Target, an electron transfer flavoprotein subunit alpha/FixB family protein from Betaproteobacteria (possibly a single domain): MKHILVIAKHNQAEALRVAAGLTLLNDAVRVIVPGPLAQTPAVTEQTEVLDFAEVPCEELADAPAPAAVIATAILESQVLYVI

Starting binder, a nanobody of 126 residues: QVQLQESGGGLVAAGGSLRLSCAASGNVSSIRLMGWYRQAPGKERELVASISSGGSTIYADSVKGRFTISRDNAKNTVYLAMASLKPEDTAVYYCAAHATVPRGGSRRWFRLEGYWGQGTQVTVSS

This is the structural model for those sequences.
């Protein structure tokens, strides 16, 4: 079992879809969304998939000094996707 | 909500040592990351060191080998041990915490909110 971090930086809908697919491999997946979570149908659909898959997801839009949060998450993971 | 109280600042000679403390209260179980930031006059606030709930630590390059962050979980208190202090370490030091807040009705989606202490002055004289 690997600890996988997905950072939804550039394309939230695609990043979340990839994260959901990675859960099929019996790995521990977590998601960080640095910016505000978009309210589009494509993103909303994927957030519901990840909620059912019990994937921890953290939005950092209002977090001060988000670089420290991201760096810590990277240190605690073994595989990193930035999408 | 989380409240943070710093202590331990003061005036110290170059080459000296100082230990800062930050006690957290309130919804302490929601805290995912605590850390120390500093702001010198005319500069932006910068990360000094952080420690996660799992014990992972990060240090700014300028303080590596001189500063140590640690945590006492029983007291919900984070410490910054500062050694080999230099005049350029002079700043107001702020304790910070990042805590989870549930997003909407989801049990898996969180926003991270930030909380700051009042700040404690550290002055290093040459």
């Amino acid at each position: 079992m690997k600890h996988i971090l997905v950072i939804a930086k550039h394309n939230q809908a695609e990043a979340l879809r990839v994260a959901a697919g990675l859960t099929l491999l019996n790995d521990a997946v977590r998601v960080i969304v640095p910016g505000p979570l978009a309210q589009t149908p494509a993103v909303t659909e994927q957030t519901e998939v990840l909620d059912f898959a019990e994937v921890p997801c953290e939005e950092l839009a209002d977090a001060p000094a988000p670089a420290a949060v991201i760096a810590t998450a990277i240190l605690e993971s073994q595989v990193l996707y930035v999408i | 909500q989380v409240q943070l109280q710093e202590s331990g600042g003061g005036l110290v000679a170059a080459g000296g040592s100082l230990r800062l403390s930050c006690a957290a209260s309130g919804n302490v179980s929601s805290i995912r990351l605590m850390g120390w930031y500093r702001q010198a006059p005319g500069k932006e606030r910068e990360l000094v060191a952080s420690i996660s709930s799992g014990g992972s630590t990060i240090y700014a390059d300028s303080v590596k080998g001189r500063f140590t962050i640690s945590r006492d979980n029983a007291k919900n208190t984070v410490y910054l041990a500062m050694a080999s202090l230099k005049p350029e370490d002079t700043a107001v030091y702020y304790c910070a915490a990042h805590a989870t807040v549930p997003r909407g009705g989801s049990r898996r989606w969180f926003r991270l909110e930030g909380y700051w202490g009042q700040g404690t002055q550290v002055t290093v004289s040459s």

The site combines a helical face of the target, including Ala68, Val69, Thr72 and Glu76, with an acidic stretch running from Asp51 through a strand at Cys57, Glu58 and Glu59. The nanobody's CDR1 and CDR2 loops meet the helix, while its long CDR3 pairs with the strand. Residues are numbered sequentially along each chain, not by an antibody scheme.

Nothing here is measured in a laboratory: all structures and outcomes are computed. The starting binder is the first lead.

## Variant 1: position 108

The mutation is Arg108→Tyr, in CDR3. The arginine lies against target Glu54, forms a salt bridge with it, and pairs its backbone with target Cys57. Would this variant improve on the current lead?

Prediction: Yes, an improvement, and it becomes the lead. Tyr108 keeps the Glu54 packing and Cys57 pairing, and its backbone hydrogen-bonds to target Asp51. A broad ring against Glu54 seems to be worth more than the salt bridge.

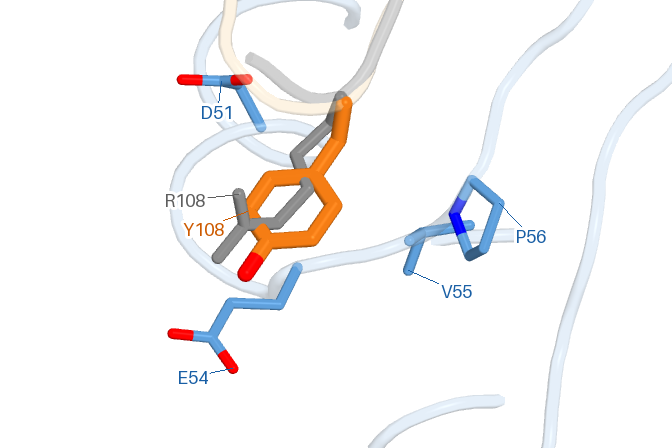
Arg108→Tyr beside target Asp51, Glu54, Val55 and Pro56, with the old side chain gray, the new one orange and the target's residues blue. Dashes in these pictures mark polar contacts in a single prediction; some don't hold up in repeat predictions, and the text doesn't count them.

## Variant 2: position 111

CDR3's Arg111 rests against target Glu59. Does Arg111→Gly help or harm binding?

Prediction: It harms it greatly, so the lead stands. Gly111 hardly reaches Glu59, and binder Arg103 and Trp116 lose their packing on target Leu37 and Pro64. Glycine probably loosens the loop where it follows the strand.

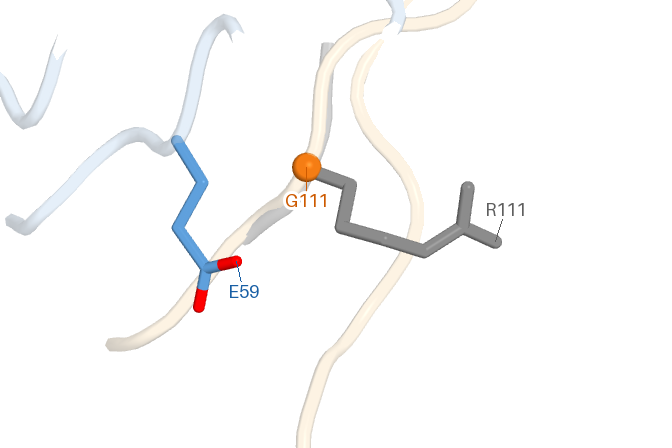
Arg111→Gly beside target Glu59.

## Variant 3: positions 56 and 109

CDR2's Ser56 touches and hydrogen-bonds to target Glu76. CDR3's Trp109 fills a pocket of target Leu16, Val33, Leu37, Thr47 and Cys57, bonding to Thr47's backbone. Are Ser56→Arg and Trp109→Gln together harmful or helpful to the complex?

Prediction: Harmful, and neither is kept. Arg56 lies on target Leu75 and Glu76 and bonds to Leu75's backbone. Gln109 touches only Thr47, and binder Arg111 leaves target Glu59. A polar amide may suit the greasy pocket poorly, though either mutation could be responsible.

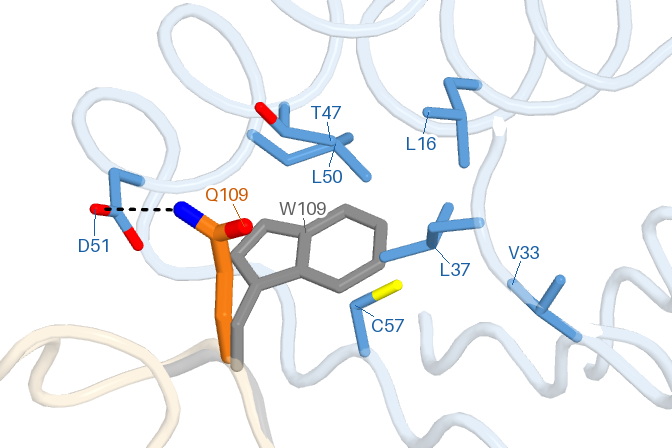
Trp109→Gln among target Leu16, Val33, Leu37, Thr47 and Cys57.

## Variant 4: positions 103 and 109

CDR3's Arg103 packs against target Leu37 and forms a salt bridge with target Glu59, while Trp109 occupies the pocket. How is binding affected by Arg103→Ala with Trp109→Tyr?

Prediction: Negatively, so the lead is unchanged. Ala103 makes no lasting contact. Tyr109 touches target Leu37, Cys57 and Glu59 and hydrogen-bonds to Glu59, but misses Leu16 and Val33. Both the lost charge pair and the shallower fit may contribute.

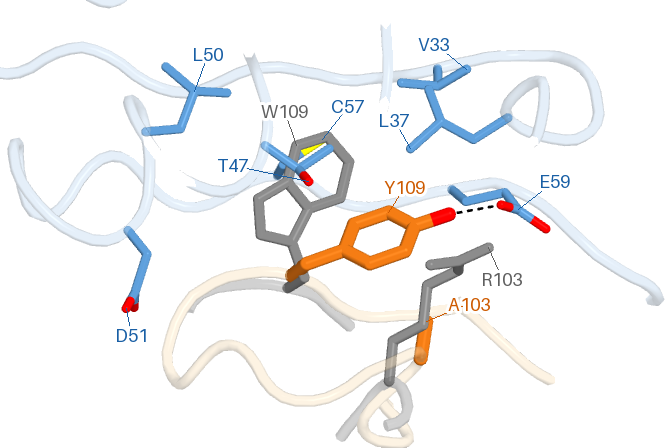
Trp109→Tyr and Arg103→Ala near target Leu37, Thr47, Cys57 and Glu59.

## Variant 5: position 100

CDR3's Thr100 only grazes target Glu58. With Thr100→Tyr, is binding increased, decreased or unchanged?

Prediction: Decreased, and threonine stays. Tyr100 packs against Glu58 and hydrogen-bonds to it, and binder Arg32 gains a salt bridge with target Glu76. These added contacts do not explain the loss.

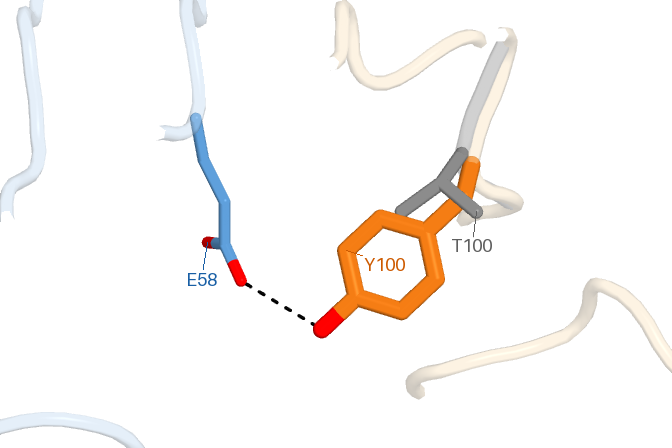
Thr100→Tyr beside target Glu58.

## Variant 6: position 110

CDR3's Phe110 pairs its backbone with target Cys57 and Glu59. Would swapping the current lead for the Phe110→Met variant be an advance?

Prediction: No, a setback, and phenylalanine stays. Met110 makes the same backbone bonds, so the contacts leave the result unexplained. The stiffer ring may support the loop better.

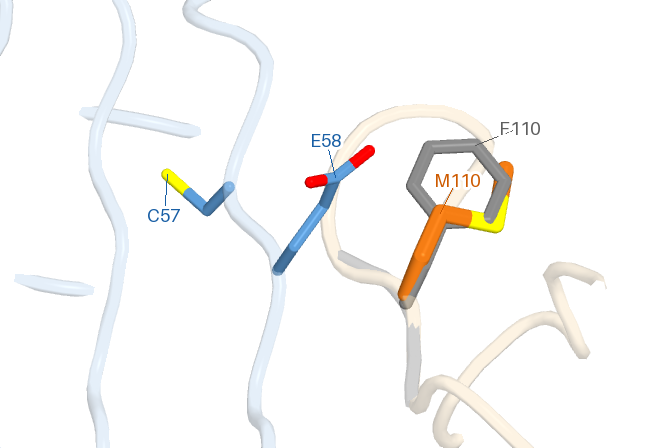
Phe110→Met beside target Cys57 and Glu58.

## Variant 7: position 103

Binder Arg103 spans target Leu37 and Glu59. Does Arg103→Leu help binding or harm it?

Prediction: It harms it, and arginine is retained. Leu103 touches Glu59 but has no salt bridge or Leu37 contact, and binder Arg111 also comes away from Glu59. The position appears to need arginine's reach and positive charge.

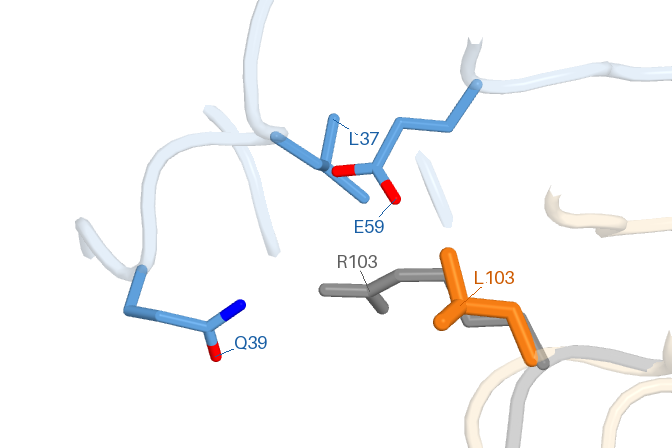
Arg103→Leu near target Leu37, Gln39 and Glu59.

## Variant 8: positions 108 and 109

Binder Tyr108 lies on target Glu54, with backbone bonds to Asp51 and Cys57, and binder Trp109 sits in the pocket. Is combining Tyr108→Gly with Trp109→Tyr harmful or helpful?

Prediction: Very harmful, so the lead stands. The variant cannot be placed on the target with confidence, leaving no contacts to interpret. Altering adjacent anchors at once may unsettle the tip of CDR3.

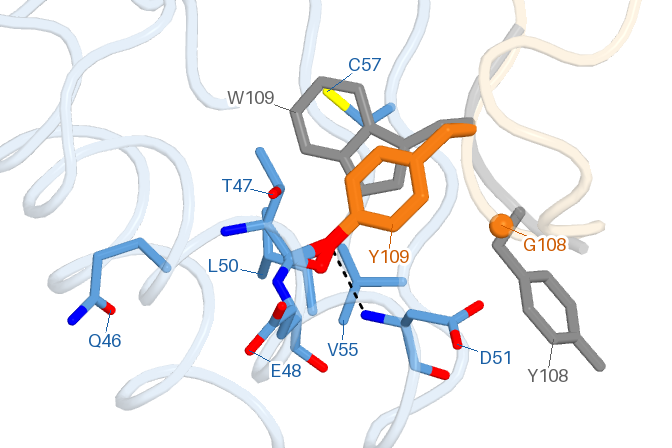
Trp109→Tyr and Tyr108→Gly near target Thr47, Leu50, Asp51, Val55 and Cys57.

## Variant 9: positions 106 and 109

CDR3's Ser106 hydrogen-bonds to target Asp51, and Trp109 reaches target Leu16 and Val33 within the pocket. How does binding respond to Ser106→Gly with Trp109→Phe?

Prediction: Positively, and both enter the lead. Gly106 gives up the hydrogen bond. Phe109 leaves Leu16 and Val33 and nestles against target Leu37, Thr47, Leu50, Asp51 and Cys57, while binder Arg103 adds packing on target Glu59. A smaller nonpolar ring and a more pliable turn may seat the loop better, but their shares cannot be separated.

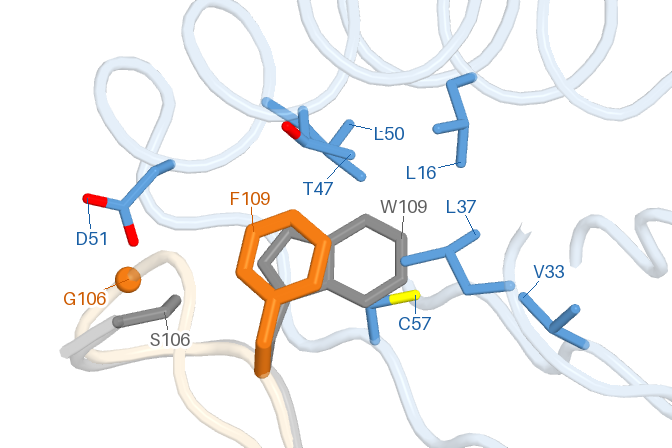
Trp109→Phe and Ser106→Gly near target Leu37, Thr47, Leu50, Asp51 and Cys57.

## Variant 10: positions 108 and 109

Binder Tyr108 covers target Glu54, and binder Phe109 sits among target Leu37, Thr47, Leu50, Asp51 and Cys57. Tyr108→Arg and Phe109→Trp restore the starting residues while leaving Gly106. Is binding increased, decreased or unchanged?

Prediction: Sharply decreased, and the lead holds. Arg108 keeps the tyrosine's contacts but forms no salt bridge, and Trp109 regains its original ones. Binder Arg103 loses packing on target Glu59, and binder His98 trades target Ala65 for a bond to Pro64's backbone. The contacts hardly explain so large a drop, but Gly106 alone apparently cannot sustain the gains.

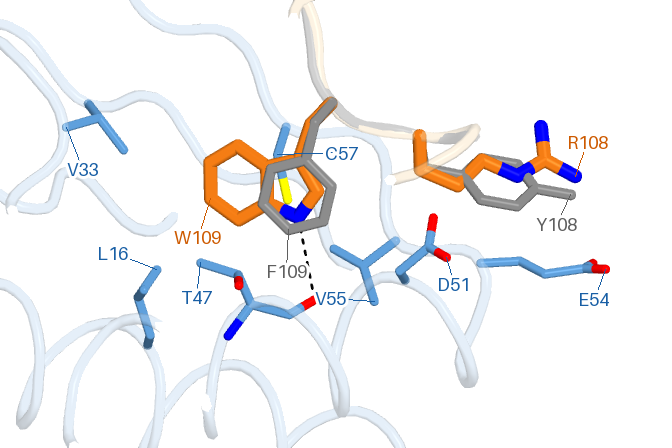
Phe109→Trp and Tyr108→Arg near target Leu16, Val33, Thr47, Asp51, Glu54 and Cys57.

## Variant 11: position 103

Binder Arg103 now packs against target Leu37 and Glu59, with a hydrogen bond to Leu37's backbone and a salt bridge to Glu59. Would Arg103→Tyr make a better lead?

Prediction: No, a setback, and arginine stays. Tyr103 touches both residues but loses both polar links. Taken with alanine and leucine, this suggests that packing cannot replace arginine's charged, hydrogen-bonding tip.

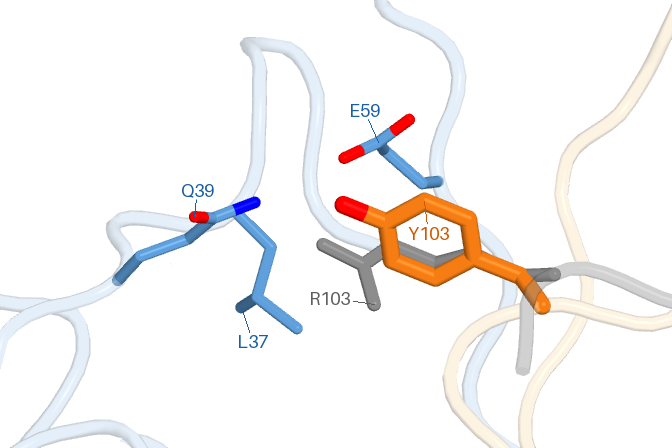
Arg103→Tyr near target Leu37, Gln39 and Glu59.

## Variant 12: position 56

Binder Ser56 touches and hydrogen-bonds to target Glu76 on the helix. Does Ser56→Thr help or harm?

Prediction: It helps, and joins the lead. Thr56 keeps the hydrogen bond and adds packing on target Thr72 and Leu75, while binder His98 shifts from target Ala65 to Pro64's backbone. The extra methyl group probably fills space against the helix without sacrificing the hydroxyl.

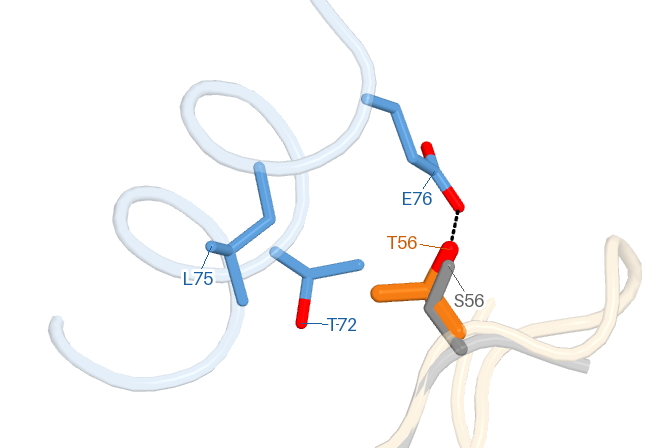
Ser56→Thr beside target Thr72, Leu75 and Glu76.

## Variant 13: positions 50 and 114

CDR2's Ser50 just brushes target Ala68 and Thr72, as CDR3's Gly114 does target Pro64. Are Ser50→Tyr and Gly114→Val harmful or helpful to the complex?

Prediction: Severely harmful, and both are dropped. Tyr50 meets Ala68, while Val114 finds no stable partner. Binder Tyr37 loses target Ala65, and binder His98 loses its bond to Pro64. Added bulk at either position may push the nanobody out of its close fit.

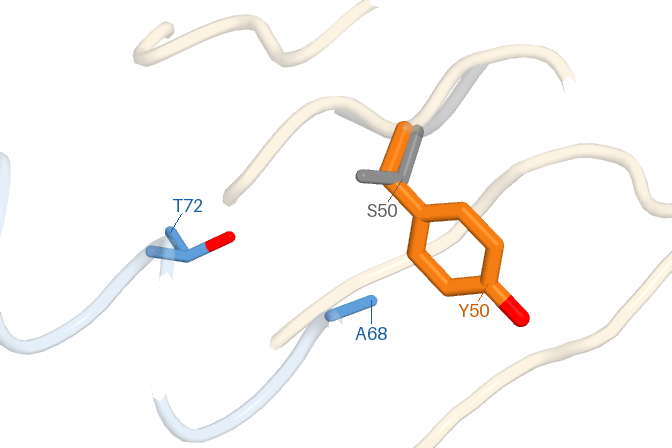
Ser50→Tyr beside target Ala68 and Thr72.

## Variant 14: position 109

Binder Phe109 lies against target Leu37, Thr47, Leu50, Asp51 and Cys57. How is binding affected by Phe109→Tyr?

Prediction: Negatively, so the lead stands. Tyr109 hydrogen-bonds to target Glu59 but retains only Leu37 and Cys57 in the pocket, and binder Arg103 loses its Leu37 packing. The hydroxyl seems to draw the ring toward Glu59, disturbing its seat and Arg103's.

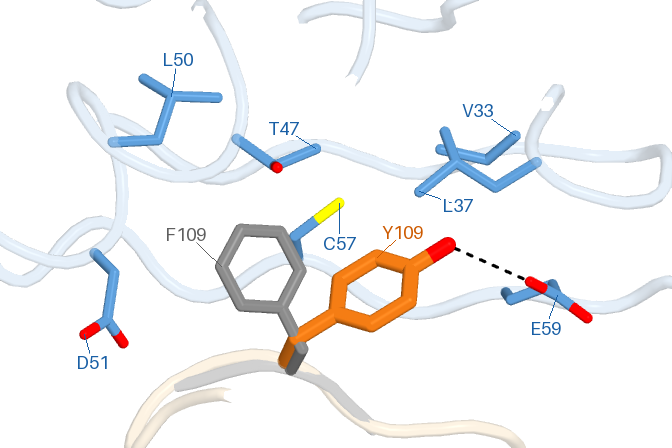
Phe109→Tyr near target Leu37, Thr47, Leu50, Cys57 and Glu59.

## Variant 15: positions 32 and 109

CDR1's Arg32 forms a salt bridge with target Glu58 but sits near the like charge of target Arg30. Binder Phe109 occupies the pocket. With Arg32→Asn and Phe109→Leu, is binding increased, decreased or unchanged?

Prediction: Increased, and both are carried forward. Asn32 scarcely contacts Glu58, and Leu109 touches only target Cys57. However, binder Thr100 now hydrogen-bonds to Glu58, and binder Phe110 packs against target Pro56 and Glu58. Relief of charge repulsion, closer seating of CDR3 on the strand, or both could account for the gain.

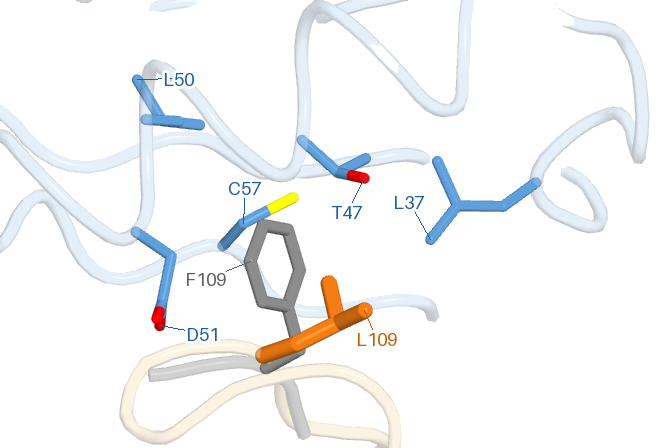
Phe109→Leu near target Leu37, Thr47, Leu50, Asp51 and Cys57.

## Variant 16: position 108

Binder Tyr108 rests on target Glu54, and its backbone bonds to target Asp51 and Cys57. Would the Tyr108→Gly variant improve on the current lead?

Prediction: No, a major setback, and tyrosine stays. Gly108 preserves both backbone bonds but loses the Glu54 packing. The side chain therefore seems to matter in itself, covering Glu54 and perhaps restraining the loop.

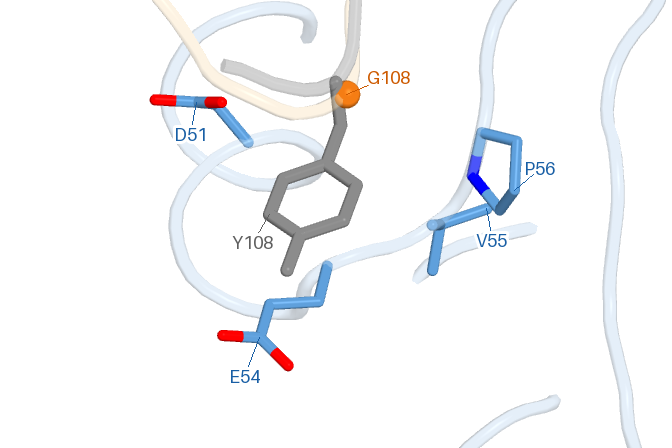
Tyr108→Gly near target Asp51, Glu54, Val55 and Pro56.

## The resulting design

The best design is variant 15, carrying Arg32→Asn, Ser56→Thr, Ser106→Gly, Arg108→Tyr and Trp109→Leu. It is predicted to bind far better than the starting nanobody, with a confidently modelled interface.

Its sequence: QVQLQESGGGLVAAGGSLRLSCAASGNVSSINLMGWYRQAPGKERELVASISSGGTTIYADSVKGRFTISRDNAKNTVYLAMASLKPEDTAVYYCAAHATVPRGGGRYLFRLEGYWGQGTQVTVSS

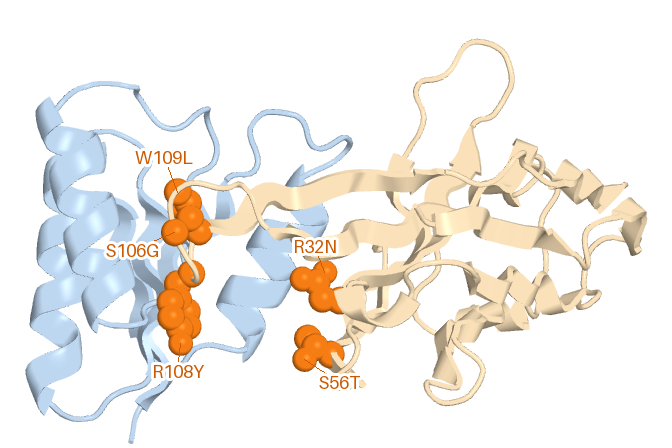
The whole final complex, with the target pale blue, the binder pale orange and the side chains that differ from the start as orange spheres.

## What this target wants

The predictions favor a CDR3 whose backbone pairs with target Cys57 and Glu59 through binder positions 108, 110 and 112. Around that pairing, they favor tyrosine at 108 over target Glu54, phenylalanine at 110, and arginine at 103 between target Leu37 and Glu59. Position 109 does best with a nonpolar side chain, which need not fill the pocket: phenylalanine enters the lead alongside Gly106, and leucine alongside Asn32.

On the target's helix, the predictions favor threonine at binder position 56, which both bonds to Glu76 and packs against Thr72 and Leu75. Binder Leu33, Ser52, Ile58 and His98 also hold this face, though none is varied here.

The predictions disfavor glycine at binder positions 108 and 111, uncharged replacements for Arg103, and tyrosine at 100 or 109. Glutamine at 109 with arginine at 56 also fares poorly, as does added bulk at 50 and 114 together. An extra contact is no guarantee of better predicted binding, and a salt bridge can be expendable, so each needs weighing against what happens to its neighbors.